Q: What surface does the binder cover on this ArsR family transcriptional regulator from Halobacteria?
Target: MSDNAVSEEPDVADVVGLLDDEHVRSILVATSAEPLSAKELGEHCDLSVSSIYRRVDELCDCALLAERTRPRRDGHHETVYVSTLDRFELTIRDGELDWTIDRTESDPADELSRMWGQL
Starting binder: KKKLYIYFDVVNEETGKKYRFAAILGEAEPPPGFTLEELERRAEEALKYPPKDPKERSIISKFLKILFRIVLKLLKKQ

Co-folded model of the target and the binder:
Amino acid sequence: MSDNAVSEEPDVADVVGLLDDEHVRSILVATSAEPLSAKELGEHCDLSVSSIYRRVDELCDCALLAERTRPRRDGHHETVYVSTLDRFELTIRDGELDWTIDRTESDPADELSRMWGQL
Amino acid sequence: KKKLYIYFDVVNEETGKKYRFAAILGEAEPPPGFTLEELERRAEEALKYPPKDPKERSIISKFLKILFRIVLKLLKKQ
């Protein structure tokens, strides 16, 4: 069975395929420093917002980005993205491929506590 | 500042040899042990006994290209 039921781990081929894209690598680096909106990522990476959305959708599907909500000055909320990827390891052990992905856990309760602490 | 690490490891249990390459995405500094010669040597060792699955071989090949590209960019900035 290639997929352990309820596993959140992405397919290693998908992760490597994403990392092959230099813009994906730029998005991951930028969002590791601070949460950024799609508009901010477009400015940071010099990409159209549509090009950013395509990539962040794939990254979120692989659990390499997390969506968060950030209040705006006009009282509305906007979606921001933050990299959850701390470390990616690919290992060849005696002709077998292994991998591990270390992530920062994003707990909704943790997020609410953090937001309240800032209010 | 949080840094994203990418590791490529090769482990040969018969000889007890272990190799590790590390890269930091977006980092301008070379990773520890980064030399192109060492990466090539470790890649050759890893590929002496490749996985039998063609999909796994393709993944390894693509990942090595990513690592070489990152390392070459860092070396050009010397």
């Amino acid at each position: 069975m290639s997929d352990n039921a309820v596993s959140e781990e992405p397919d290693v081929a998908d992760v490597v395929g994403l990392l092959d894209d230099e813009h994906v690598r730029s998005i991951l680096v930028a969002t590791s420093a601070e949460p950024l909106s799609a508009k901010e990522l477009g400015e940071h990476c010099d990409l159209s917002v549509s090009s950013i959305y395509r990539r962040v959708d794939e990254l979120c599907d692989c659990a390499l980005l997390a969506e968060r909500t950030r209040p705006r000055r006009d009282g509305h909320h906007e979606t921001v993205y933050v990299s959850t990827l701390d470390r990616f390891e690919l290992t060849i052990r005696d002709g077998e491929l292994d991998w591990t992905i270390d992530r920062t856990e994003s707990d909704p309760a943790d997020e609410l506590s953090r937001m309240w602490g800032q209010l | 500042k949080k840094k994203l690490y990418i590791y490529f490891d090769v482990v040969n249990e018969e000889t007890g040899k272990k190799y590790r390459f590390a890269a930091i995405l977006g980092e301008a500094e070379p990773p520890p042990g980064f030399t192109l010669e060492e990466l090539e040597r470790r890649a050759e060792e890893a590929l002496k006994y490749p996985p039998k699955d063609p999909k796994e071989r393709s993944i390894i090949s693509k990942f090595l290209k990513i690592l070489f590209r990152i390392v070459l960019k860092l070396l050009k900035k010397q």

A: Its first strand pairs with the target strand around D86 to I92, and its second helix lies against the target's V12 to D20. All structures and binding effects here are computed, not measured. Each candidate is compared with the baseline, the best design so far.

Q: Binder D9 bonds to target T91 and sits near E89, while binder E56 touches target L97. Is D9Y with E56M predicted to be affinity-enhancing, affinity-reducing or neutral?

A: Affinity-reducing, with no reliable placement on the target. Tyrosine may be too bulky beside T91, but either substitution could be responsible.

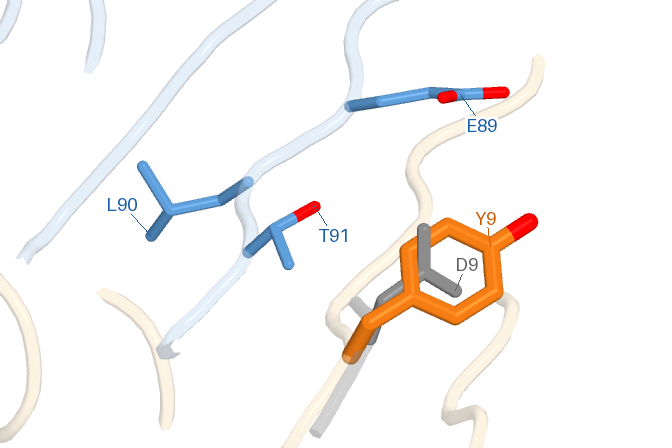
D9Y with target E89, L90 and T91, showing the old side chain in gray, the new in orange and target residues in blue. These views use one predicted model apiece and draw its polar contacts as dashes; some don't hold up in repeat predictions, and the text doesn't count them.

Q: Binder V11 rests on target R93, and binder R20 forms a salt bridge with target E89. Assume V11I and R20N are introduced. Is binding predicted to drop?

A: Yes, and the binding arrangement becomes uncertain. Asparagine cannot form that salt bridge, though this alone need not explain the drop.

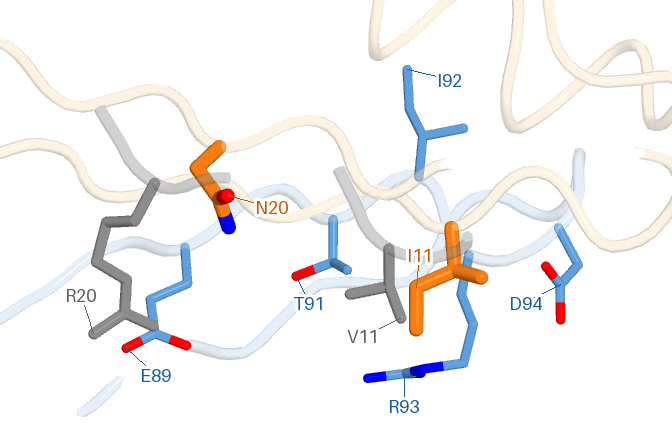
V11I and R20N, overlaid on the earlier pose, with target E89 and T91 to D94.

Q: Binder F8 lies against target L90 and I92. Does F8V tighten or loosen the modelled complex?

A: It loosens it, leaving no dependable pose. Valine is probably too small to cover these hydrophobic residues as the ring does.

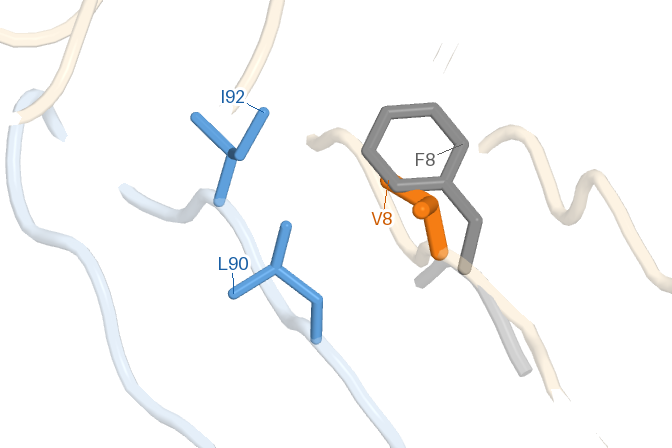
F8V with target L90 and I92.

Q: Binder Y5 makes backbone hydrogen bonds with target D86 and F88. Is Y5N, combined with F8S at that L90/I92 contact, predicted to bind more tightly than the baseline?

A: No, less tightly, and without a clear pose. Serine also removes the ring at position 8, which could suffice, so Y5N's effect is unknown.

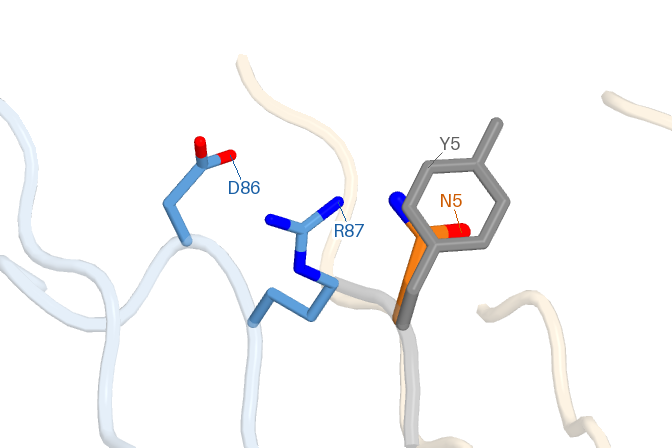
Y5N with target D86 and R87.

Q: Binder L25 grazes target L19, R25 and V29, while binder I59 contacts target V12, A13, V16 and L97. Would L25E with I59K change predicted binding?

A: Yes, it is weaker, and the placement is doubtful. Burying lysine's charge in that nonpolar patch is probably costly, though the glutamate may contribute.

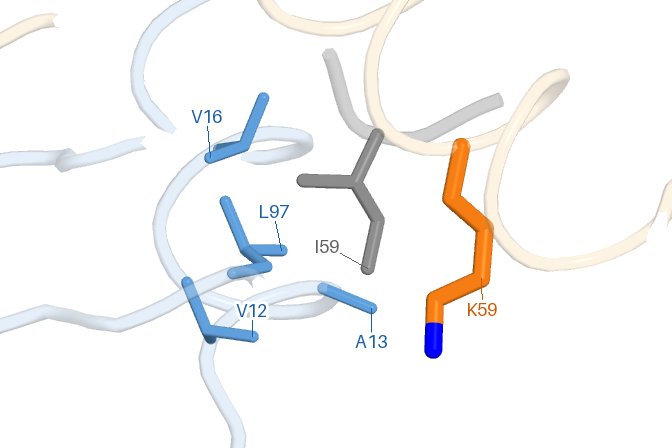
I59K, overlaid on the earlier pose, with target V12, A13, V16 and L97.

Q: Binder D9 still neighbours target E89 and T91, and binder V11 target R93. Does D9N with V11I outperform the baseline in predicted binding?

A: Yes, and it becomes the baseline. N9 hydrogen-bonds to both E89 and T91, plausibly relieving repulsion between two acids. I11 adds contact with T91 and a backbone bond to target D94, and binder E13 gains a salt bridge with R93. Neither substitution can be credited alone.

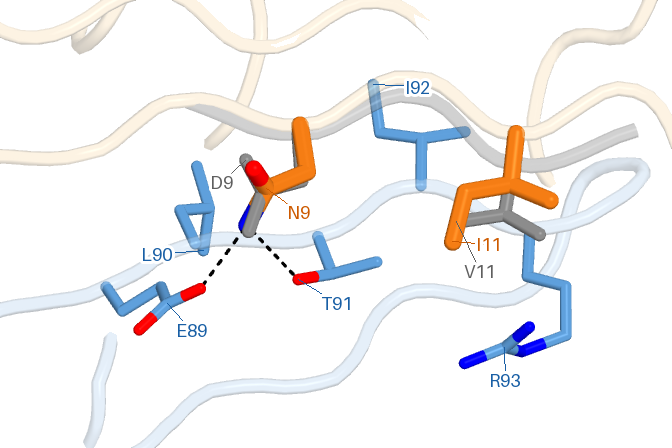
D9N and V11I with target E89 to R93.

Q: On the binder's helix, K62 touches target V16 and D20, F63 touches V16, F88 and L90, and I66 touches V16, L19 and D20. How would you classify the predicted effect of K62L, F63Y and I66K together?

A: Strongly affinity-reducing, with no trustworthy pose. A hydroxyl and a charge enter a largely hydrophobic contact, which may disrupt the helix's fit.

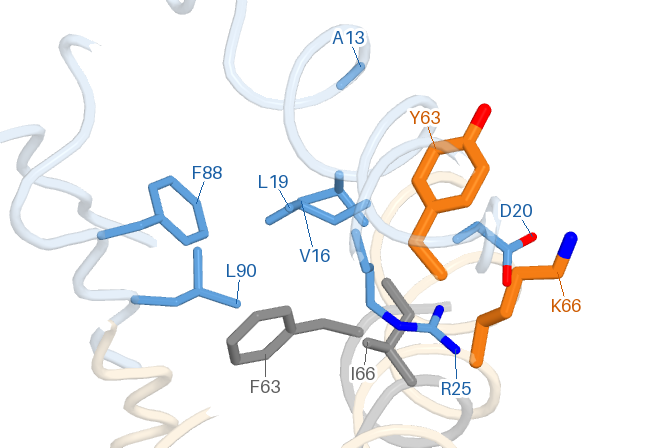
F63Y and I66K, overlaid on the earlier pose, with target residues including V16, L19, F88 and L90.

Q: Binder K2 touches target S32, and binder L4 touches target L28 and L85. With K2R and L4I, is binding predicted to drop?

A: No, it is predicted to rise, and both are carried forward. R2 forms a salt bridge with target D86, hydrogen-bonds to S83 and L85, and reaches T104. I4 keeps both leucine contacts and adds S32. Arginine's capacity for multiple bonds may help, though the substitutions are not separated.

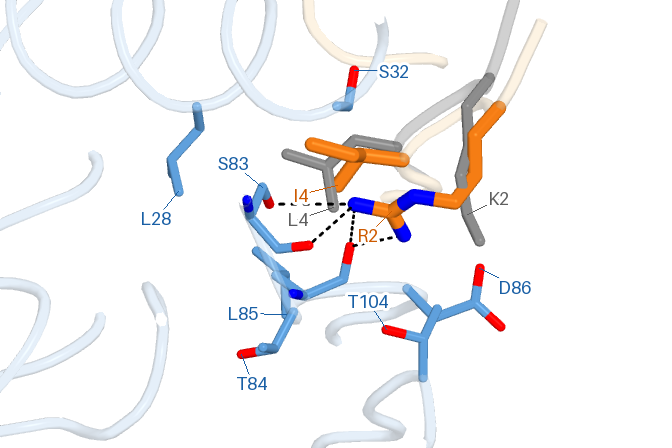
K2R and L4I with target L28, S32, S83 to D86 and T104.

Q: Binder Y5 pairs with target D86 and F88 through its backbone. Does Y5F tighten or loosen the modelled complex?

A: Neither appreciably, so the baseline stays. F5 makes the same backbone bonds, suggesting the hydroxyl is dispensable.

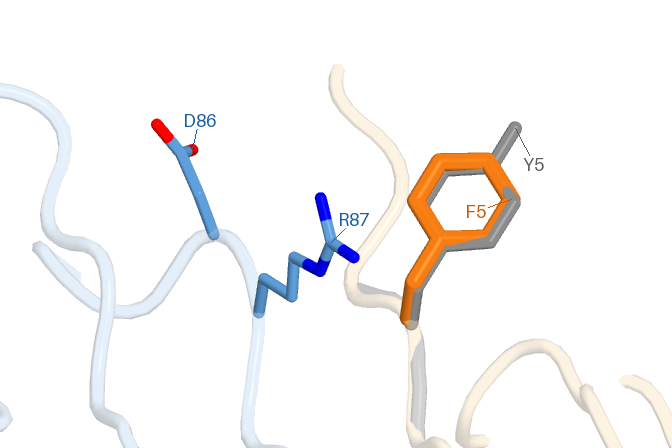
Y5F with target D86 and R87.

Q: Binder R2 bonds to target S83, L85 and D86, binder Y7 lies over target R87 and E89, and binder K62 touches target V16. Is the candidate with R2E, Y7W and K62S predicted to bind more tightly?

A: No, much less tightly. E2 retains only S32, W7 keeps the tyrosine's contacts, and S62 scarcely reaches V16. Reversing the charge near D86 is a likely cause, though not an isolated one.

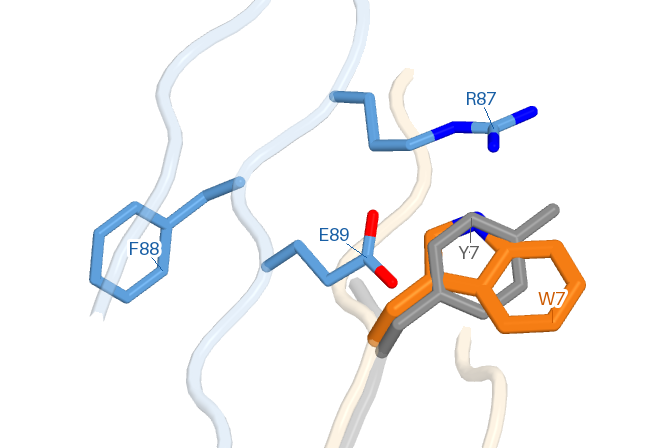
Y7W with target R87, F88 and E89.

Q: Binder I4 contacts target L28, S32 and L85, binder N9 bonds to target E89 and T91, and binder N12 skims target D94. Would I4E, N9A and N12I alter predicted binding?

A: Yes, it is far weaker, with no convincing arrangement. Glutamate suits the leucines poorly and alanine cannot make side-chain hydrogen bonds, so both may matter.

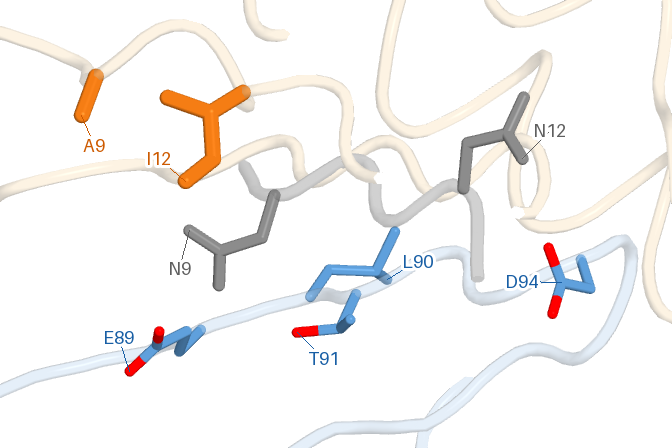
N9A and N12I, overlaid on the earlier pose, with target E89, L90, T91 and D94.

Q: Binder G26 brushes target V29, and binder I66 sits against target L19 and D20. Does G26E with I66K outperform the baseline in predicted binding?

A: No, it falls far short. E26 contacts V29, but K66 finds no lasting partner. Despite some new contacts elsewhere, binder I59 loses target V12 and A13, suggesting the helix shifts.

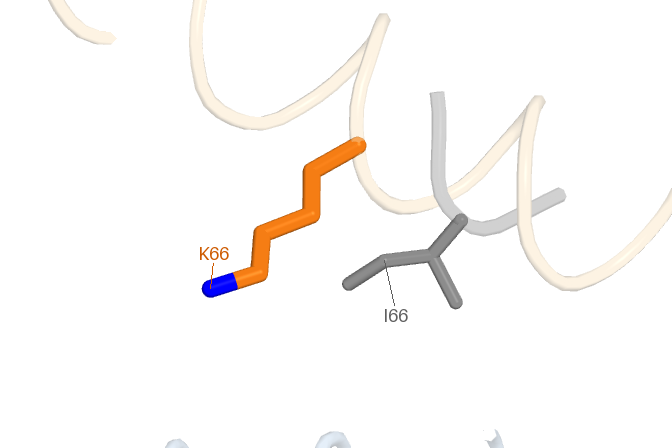
I66K, with the old binder overlaid on the new pose and no target residue near enough to draw.

Q: Binder P50, in a loop, has no persistent target contact. Is P50F predicted to enhance affinity, reduce it or be neutral?

A: It is affinity-enhancing in the prediction and joins the baseline. F50 settles against target I92, as do binder V10 and P51, although binder I59 loses target L97. The ring probably completes a hydrophobic cluster around I92.

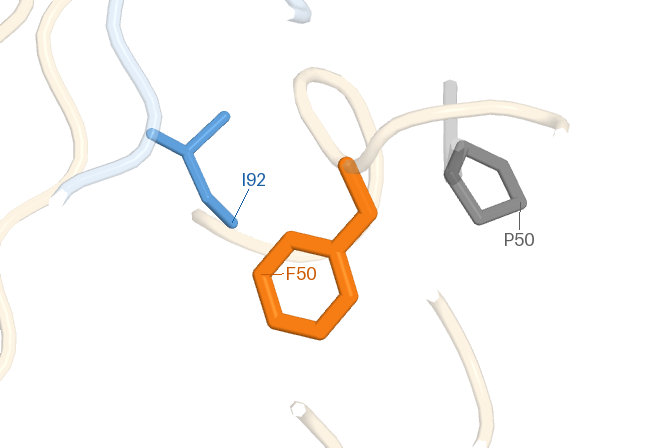
P50F with target I92.

Q: Binder Y7 covers target R87 and E89, and binder I60 touches target I92 and L97. Given Y7R and I60F, is binding predicted to drop?

A: Yes, sharply. R7 places a positive charge beside R87, F60 loses L97, and binder V10 and F50 leave I92. The binder's R20 also loses its salt bridge. Repulsion and crowding are both plausible.

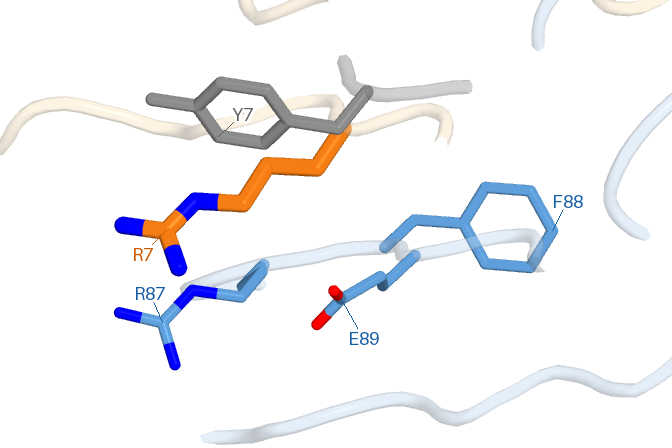
Y7R with target R87, F88 and E89.

Q: Binder E13 forms a salt bridge with target R93 and touches D94. Does E13T tighten or loosen the modelled complex?

A: Neither; it is essentially unchanged, and E13 stays. T13 gives up the salt bridge but adds a hydrogen bond to D94, perhaps an even trade.

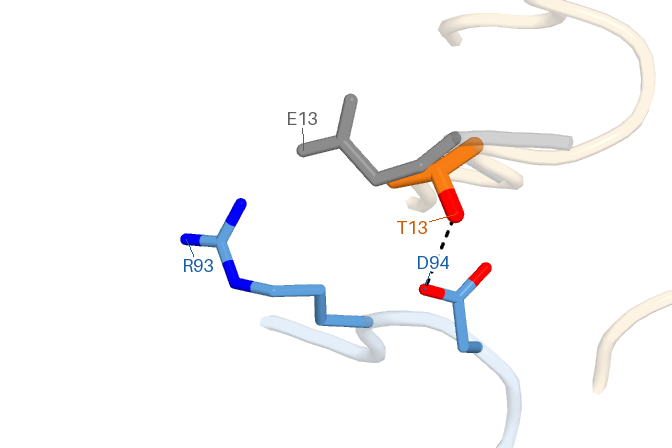
E13T with target R93 and D94.

Q: Binder Y49 grazes target I92 and G95, while binder R69 forms a salt bridge with target D20, near the target's R25. Is Y49E with R69F predicted to bind more tightly?

A: No, less tightly. E49 remains marginal and F69 makes no sustained contact. The lost salt bridge may be responsible, as may an acid near I92.

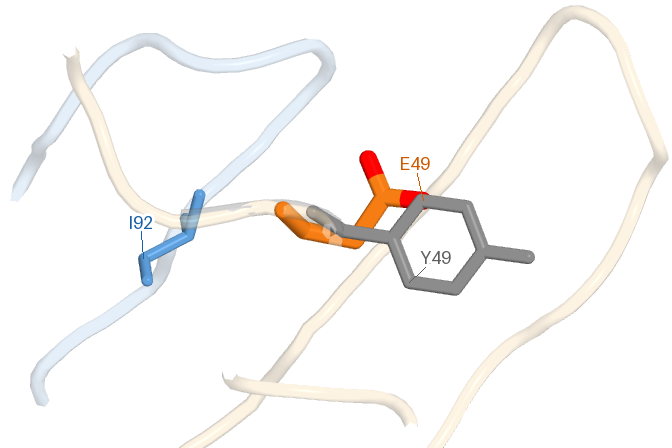
Y49E with target I92.

Q: Binder K1 has no regular contact, binder I6 skims target L19 and F88, and binder R20 pairs with target E89 close to R87. Would K1G, I6L and R20K change predicted binding?

A: Yes, it is stronger, giving a new baseline. G1 just brushes target A33, L6 stays marginal, and K20 leaves the interface, shedding both the salt bridge and the like-charge encounter. These contacts do not clearly explain the gain.

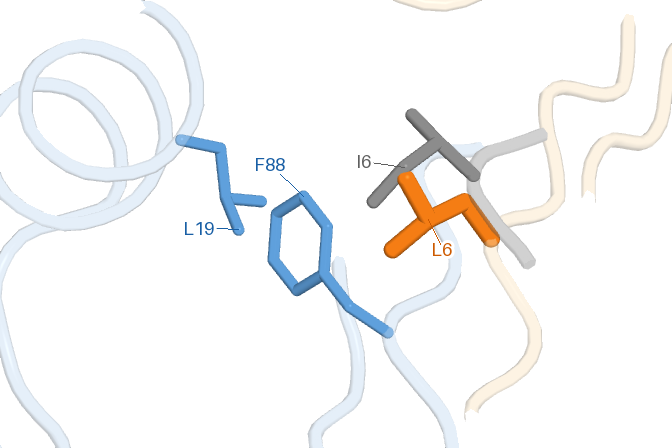
I6L with target L19 and F88.

Q: Binder Y49 lightly touches target I92 and G95, and binder I60 contacts target I92 and L97. Does Y49L with I60V outperform the baseline in predicted binding?

A: No, they perform alike, and the baseline stands. L49 remains peripheral, while V60 keeps both contacts and adds target L90. A smaller aliphatic residue apparently fits here too.

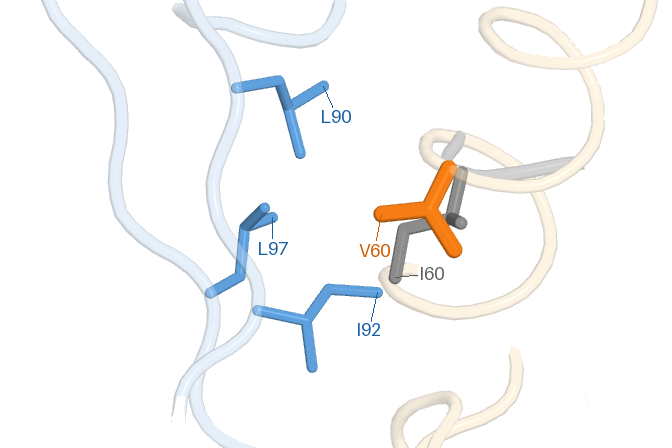
I60V with target L90, I92 and L97.

Q: Which design is best overall?

A: The one carrying K1G, K2R, L4I, I6L, D9N, V11I, R20K and P50F. It is predicted to bind far better than the start, with a confidently modelled interface.
Final binder: GRKIYLYFNVINEETGKKYKFAAILGEAEPPPGFTLEELERRAEEALKYFPKDPKERSIISKFLKILFRIVLKLLKKQ

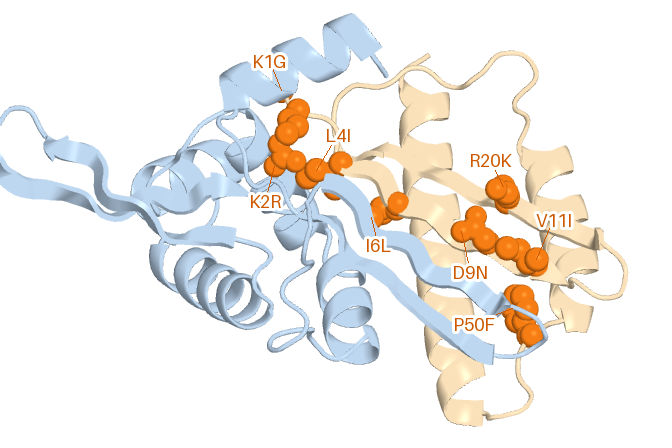
The final complex, with the target pale blue, the binder pale orange and side chains that differ from the start as orange spheres.

Q: What does this target want from a binder?

A: The predictions favor a strand whose positions 5, 7, 9 and 11 pair backbone to backbone along target D86 to D94. Around the target's L90, I92 and L97 they favor hydrophobic cover: phenylalanine at binder positions 8 and 50, and a compact aliphatic residue at 60. Binder I59, F63 and I66 supply nonpolar contact with the target helix, and I4 with target L28 and L85.

Among polar contacts, mostly judged from combined substitutions, they favor arginine at binder position 2 near target D86, neutral asparagine at 9 beside target E89, and arginine at 69 near target D20. Binder positions 5 and 13 tolerate some change, and the salt bridge from 20 appears dispensable. The predictions argue against shrinking binder F8 and, less directly, against charges at 4, 59 or 66, an acid at 2, or a positive charge at 7 beside the target's R87.